Scientist: Which surface does our nanobody cover? The target is a helix-turn-helix protein from Alphaproteobacteria, possibly a single domain, and both chains are numbered sequentially, without an antibody scheme.

Target: MTPDQVLSIREALDLTQAELASVMGYGKAVRVSELERGARKPSPAAERLLKAYAAGYRPDDWPKVVSKKGADNG

Starting nanobody: QVQLQESGGGLVQAGSSLRLACAATGSTSSISRMGWYRQAPGKQRGMVAIIGRKGRSLYADSVKGRFTISRDNAKNTVYLQMNSLKPEDTATYYCHAVERSPGGPLGGAINYWGQGTQVTVSS

Colleague: CDR2 lies along the target's helix around Ser8 to Leu13, CDR1 meets the following loop at Asp14, and CDR3 reaches Glu19 and Pro63. These structures are computed rather than measured, as is every judgment that binding rises, falls or holds.

Scientist: Assess whether R33Y with G107L damages binding.

Colleague: It doesn't; predicted binding is stable, and the start remains the working design. In CDR1, Arg33 hydrogen-bonds to the target's Leu13 backbone but sits near its like-charged Arg58. Tyrosine trades that bond for one to Arg58, plausibly an even exchange. The pose shifts, and CDR3's Leu107 only grazes the target.

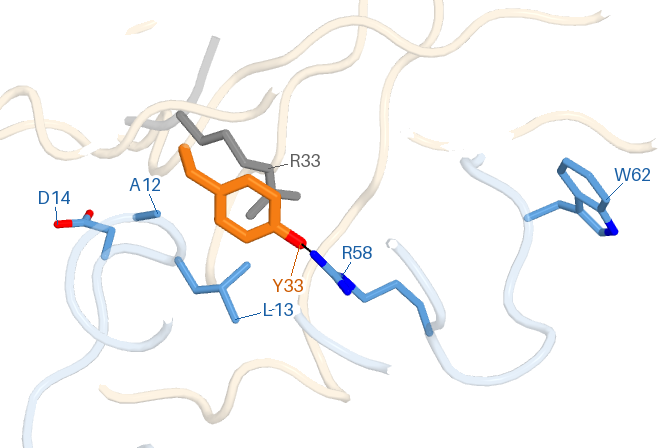
R33Y near target Leu13 and Arg58, with the old side chain gray, the new one orange and target residues blue. Dashes in these pictures mark polar contacts in a single prediction; the text follows the consensus of the predictions, so the two can differ.

Scientist: If we make G108L and I110A, do we lose affinity?

Colleague: No, predicted affinity is kept, though neither mutation is adopted. Both CDR3 positions start without steady contacts, and Ala110 merely brushes the target's Val65 and Val66.

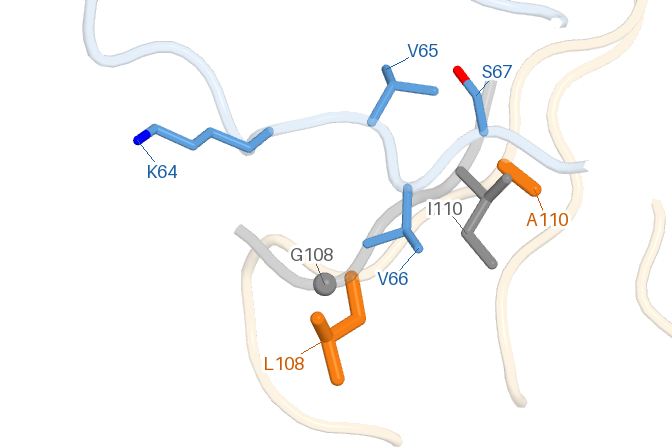
I110A and G108L with target Lys64 through Ser67.

Scientist: Tell me whether S32G with S57A leaves binding better or worse.

Colleague: Better, by prediction, so this becomes the working design. CDR1's Ser32 gives up its hydrogen bond to the target's Asp14, while CDR2's Arg53 gains a backbone hydrogen bond there. Glycine may let the loops settle closer, though I can't separate its effect from that of Ala57, which still just grazes the target's Ala12.

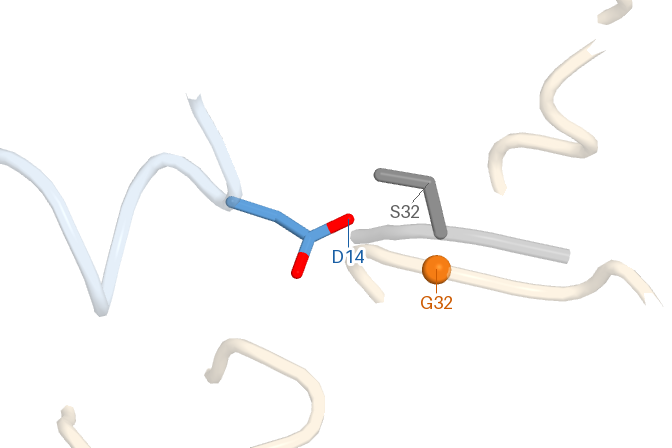
S32G beside target Asp14.

Scientist: Does G52S with I110P strengthen the hold on the target?

Colleague: No, predicted binding gets far weaker, with no reliable placement of the binder. CDR2's Gly52 bonds backbone to backbone with the target's Ala12, an approach that may leave no room for a side chain. Proline also replaces Ile110, which by now rests against the target's Lys68.

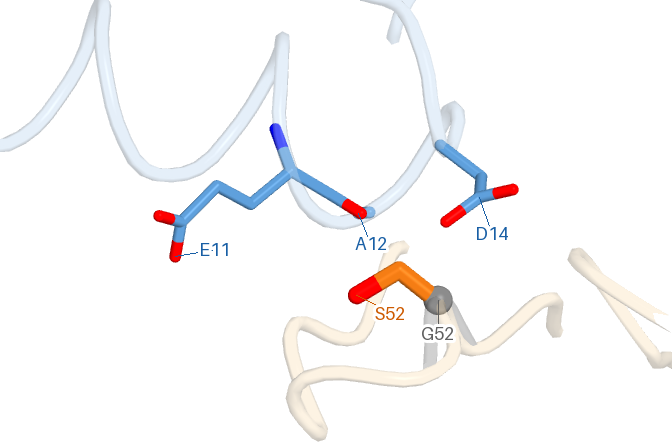
G52S laid onto the earlier pose, with target Glu11, Ala12 and Asp14.

Scientist: Compared with the working design, does the I51R and R56K variant improve binding?

Colleague: No, predicted binding declines sharply, and the pose is uncertain. CDR2's Arg56 forms salt bridges with the target's Asp4 and Glu11 and a hydrogen bond with Ser8. Lysine keeps the charge but offers fewer bonding directions. Ile51 hardly meets the target, so arginine there might instead disturb the nanobody's fold.

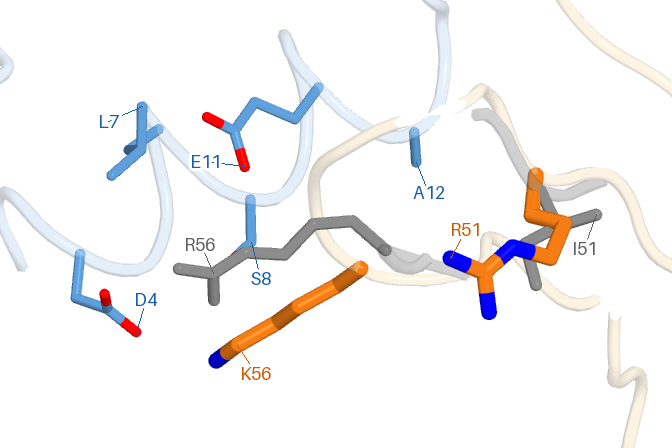
R56K and I51R laid onto the earlier pose, with target Asp4, Ser8, Glu11 and Ala12.

Scientist: Would R56N with L106I damage binding?

Colleague: It would; modelled binding suffers. Short, neutral Asn56 still lies against the helix but loses both salt bridges and the bond to the target's Ser8. The backbone bonds from the binder's Gly52 and Arg53 go too. Ile106 adds contact with the target's Leu15, and Arg100 bonds to its Asp14 backbone, apparently too little to compensate.

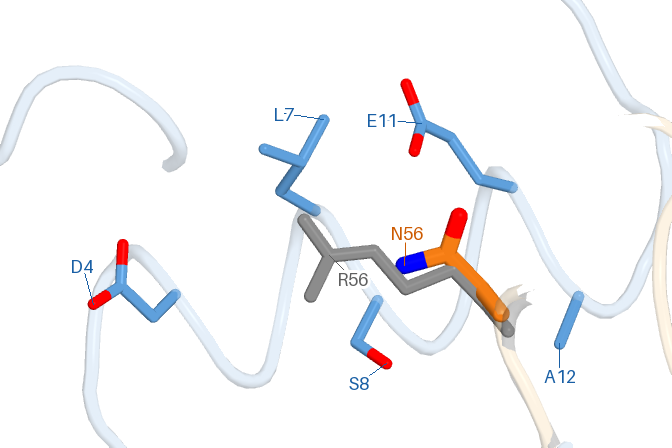
R56N with target Asp4, Ser8, Glu11 and Ala12.

Scientist: Do we lose affinity with L58F and L106Y?

Colleague: Yes, predicted affinity falls. The binder's Leu58 fits against the target's Ile9, Ala12 and Ala54. With phenylalanine there, both it and Arg56 lose Ala12, perhaps because the ring is too bulky. Tyr106 also leaves the target's Glu19 for Trp62, and the pose shifts, so either mutation could be responsible.

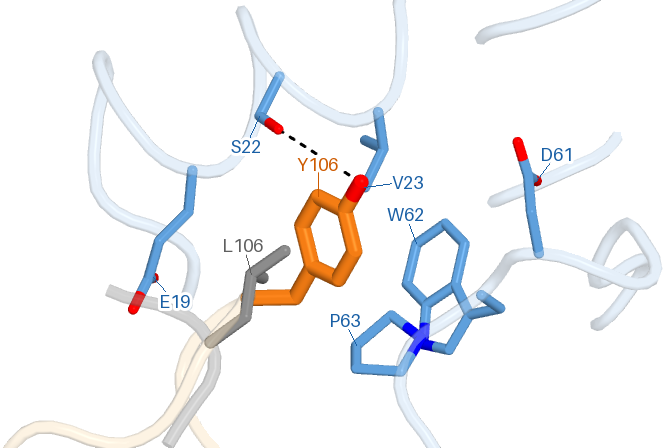
L106Y with target Glu19, Trp62 and Pro63.

Scientist: Is binding better or worse with E99D and G108L?

Colleague: Better in the prediction, and both carry forward. Neither CDR3 position touches the target steadily before or after, so contacts don't explain it. A change in the loop's preferred shape is possible, although G108L brought no gain when paired with I110A.

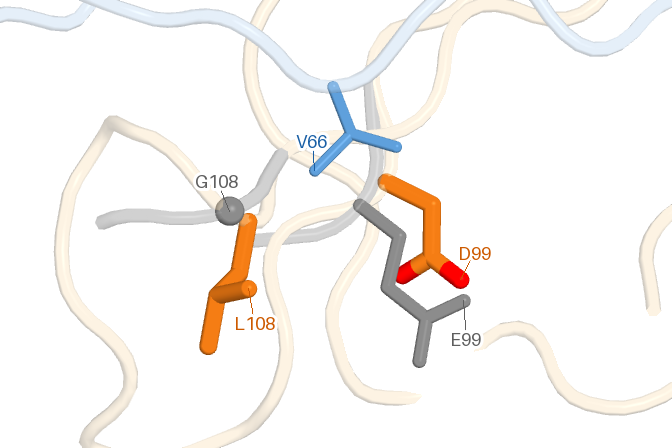
G108L and E99D with target Val66.

Scientist: Does R53S with S101P strengthen binding?

Colleague: No, computed binding gets weaker. CDR2's Ser53 can hydrogen-bond to the target's Asp14, but arginine's salt bridge and packing are gone, suggesting that this acid prefers a long, positive partner. Position 101 stays off the target, though proline could restrict CDR3.

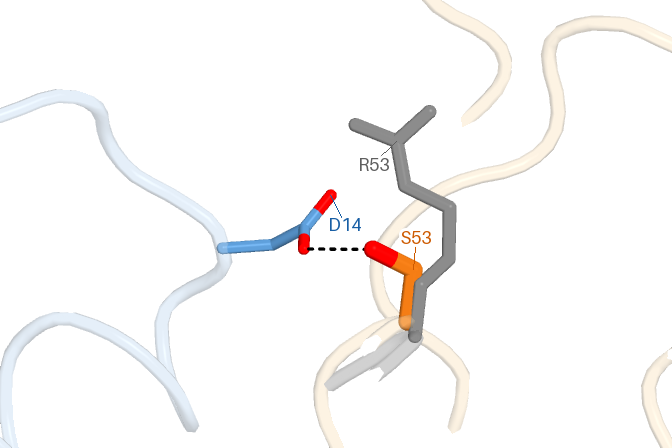
R53S beside target Asp14.

Scientist: Does the R100G and L106R variant improve on the working design?

Colleague: No, predicted binding is on a par, so the working design stands. CDR3's Arg100 loses its bonds to the target's Glu19 and Asp14 backbone, and position 106 loses its faint contacts. The binder's framework may compensate, as Arg45 forms a salt bridge with the target's Asp72 and Trp113 settles against it.

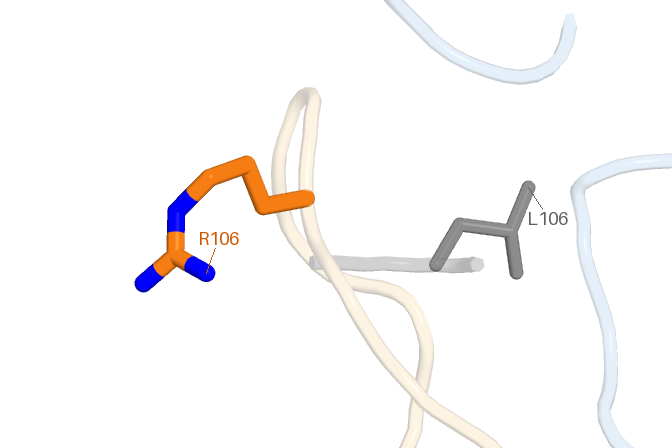
L106R, with the old binder laid onto the new pose and no target residue near enough to draw.

Scientist: Assess whether L106Y with A109W damages binding.

Colleague: It doesn't; predicted binding improves, and we keep both. CDR3's Ala109 only skims the target's Val65, whereas tryptophan spreads over Leu15, Glu19 and Pro63, and its backbone pairs with Val65 and Val66. The pose shifts, bringing the binder's Arg33, Tyr37 and His96 to the target's Gly74. Tyr106 has no steady contact, so I suspect the broad ring of Trp109 matters more, though it isn't tested alone.

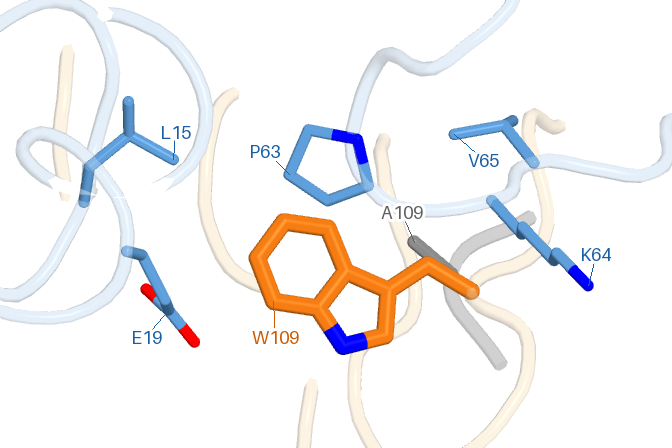
A109W with target Leu15, Glu19, Pro63 and Val65.

Scientist: If we make L108I and N111P, does affinity drop?

Colleague: Yes, predicted affinity falls steeply. Ile108 leans more firmly on the target's Val66, and Pro111 keeps asparagine's contact with Val65, so the contacts offer no explanation. Proline or the branched isoleucine might strain the CDR3 backbone around Trp109.

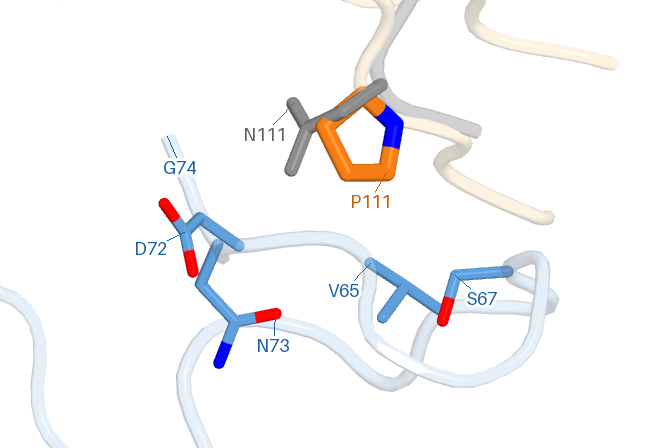
N111P with target Val65, Ser67 and Asp72 through Gly74.

Scientist: Tell me whether G52Y with L108W binds better or worse.

Colleague: Far worse, as modelled, with no trustworthy pose. A tyrosine ring probably can't fit where the binder's Gly52 meets the target's Ala12 backbone. Leu108 only skirts the target's Lys64 and Val66, but tryptophan there could contribute.

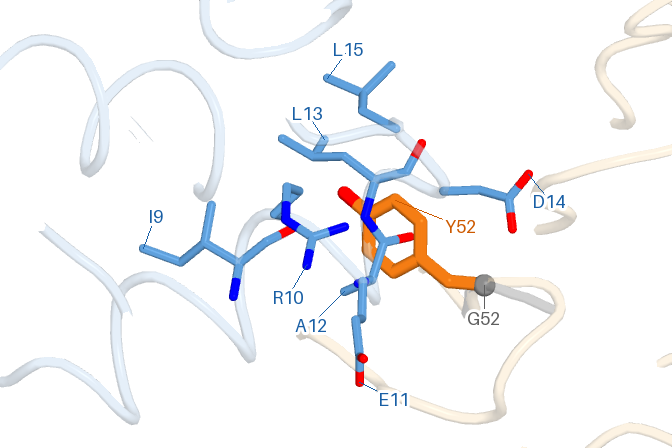
G52Y laid onto the earlier pose, with target Ile9 through Leu15.

Scientist: Does R100W with Y112F tighten the hold?

Colleague: No, predicted binding gets much weaker. The binder's Arg100 now bridges the target's Asp14 and Glu19, while tryptophan touches Ser67 instead. The pose shifts and the contacts with the target's Gly74 disappear. Glycine was tolerated at 100 earlier, so bulk or the newer pose may matter as well as charge. Position 112 stays off the target.

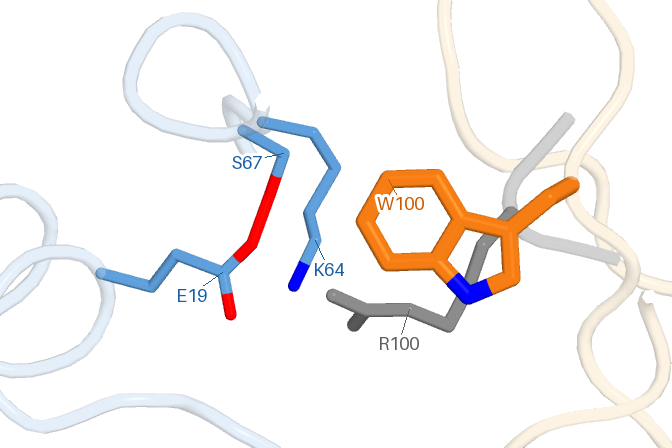
R100W, with the old binder laid onto the new pose, and target Glu19, Lys64 and Ser67.

Scientist: Against the working design, does G52I with L108D improve binding?

Colleague: No, computed binding declines severely, and again no pose is dependable. Asp108 puts a charge at the edge of the interface, but I suspect branched Ile52 obstructs the approach to the target's Ala12. Every replacement of Gly52 so far fares this way, though always alongside another mutation.

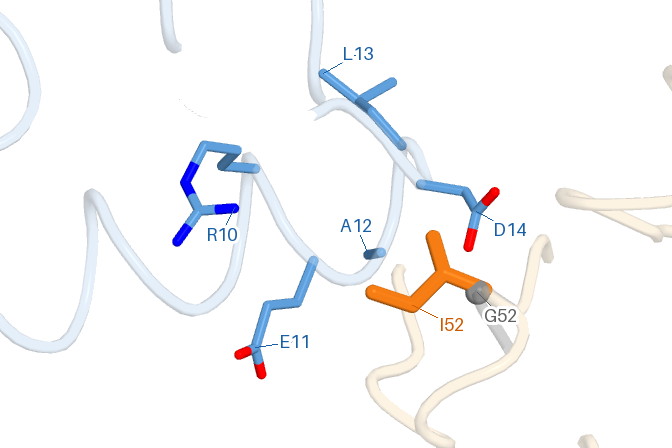
G52I laid onto the earlier pose, with target Arg10 through Asp14.

Scientist: Would R33Y with R56Y harm binding?

Colleague: It would; predicted binding suffers. Tyr56 covers the helix but loses the bonds to the target's Ser8 and Glu11. Tyr33 bonds to the target's Arg58 and Asp14, yet the pose shifts and the Gly74 contacts vanish. R33Y looked harmless earlier, but that was before those contacts existed, so both mutations may cost something.

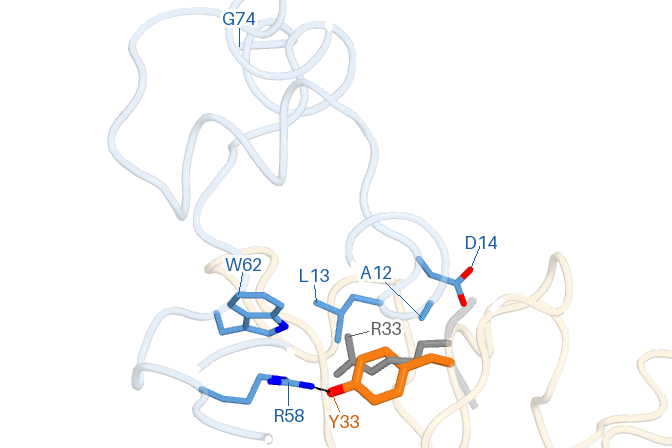
R33Y with target Leu13, Asp14, Arg58 and Gly74.

Scientist: If we make R56A and A57V, do we lose affinity?

Colleague: Yes, predicted affinity falls a long way. Ala56 can neither reach the target's Ser8 nor pair with Glu11, and the binder's Arg53 and Lys54 lose packing too. Val57 stays marginal, so the likelier cause is losing an arginine that seems to steady CDR2.

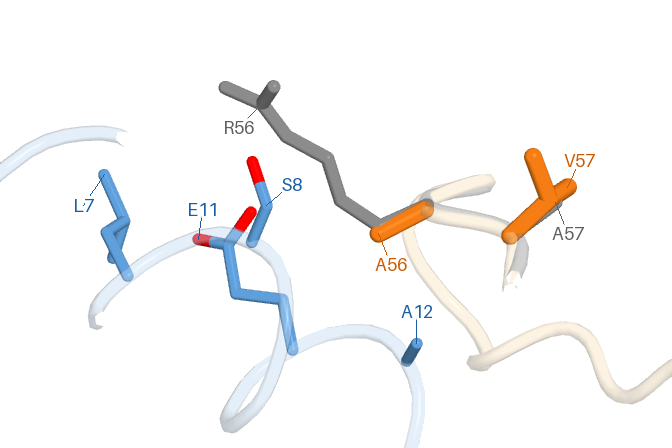
R56A and A57V with target Leu7, Ser8, Glu11 and Ala12.

Scientist: Do R33K and A57P leave binding better or worse?

Colleague: Worse, by prediction. Lys33 still touches the target's Leu13 and bonds to Gly74, but loses the Leu13 backbone bond while remaining near positive Arg58. Pro57 adds no contact and may distort CDR2.

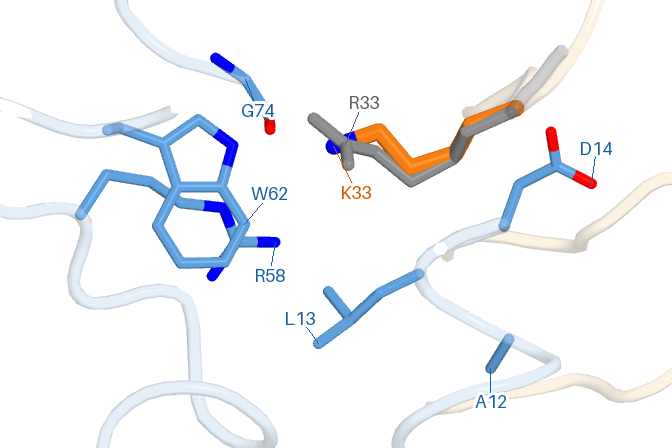
R33K with target Leu13, Arg58 and Gly74.

Scientist: Does R33Q with R53D strengthen binding?

Colleague: No, modelled binding gets far weaker. Asp53 turns a salt bridge with the target's Asp14 into a meeting of negative charges, which probably repel. Gln33 bonds to the target's Ala12, Leu13 and Asp14, but the Gly74 contacts are lost.

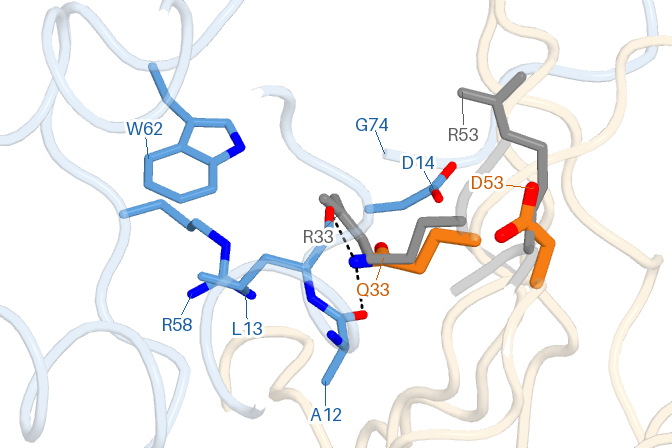
R33Q and R53D with target Ala12, Leu13, Asp14 and Gly74.

Scientist: Which design is best overall?

Colleague: The one carrying S32G, S57A, E99D, L106Y, G108L and A109W. It is predicted to bind far better than the start, with a confidently modelled interface.

Final nanobody: QVQLQESGGGLVQAGSSLRLACAATGSTSSIGRMGWYRQAPGKQRGMVAIIGRKGRALYADSVKGRFTISRDNAKNTVYLQMNSLKPEDTATYYCHAVDRSPGGPYGLWINYWGQGTQVTVSS

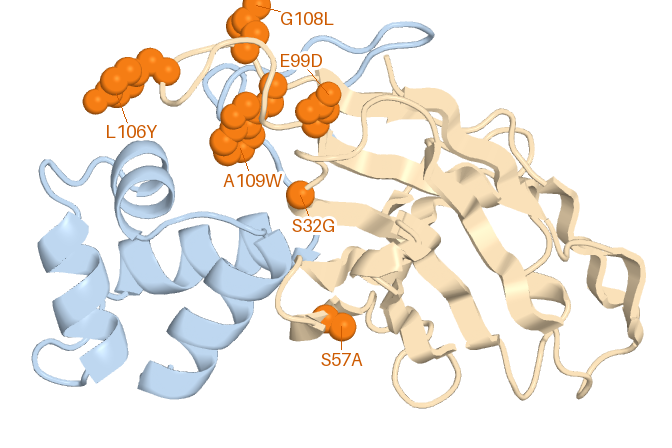
The final complex, with the target pale blue, the binder pale orange and side chains that differ from the start as orange spheres.

Scientist: So what does this target want from a binder?

Colleague: The predictions favor positive side chains facing its acids: the binder's Arg56 and Lys54 at Glu11, Arg53 at Asp14, and Arg100 between Asp14 and Glu19. They favor glycine at binder position 52 for the close backbone approach to the target's Ala12, with Leu58 beside the helix. In CDR3 they favor Trp109 over the target's Leu15 and Pro63, its backbone paired with Val65 and Val66. The binder's Arg33 suits this pose by bonding to the Leu13 and Gly74 backbones, though Gly74 ends the target sequence and could sit differently in a longer protein.

With the caution that mutations come in pairs, the predictions argue against any side chain at binder position 52, replacing Arg56, an acid at 53, tryptophan at 100, and new prolines in CDR2 or CDR3.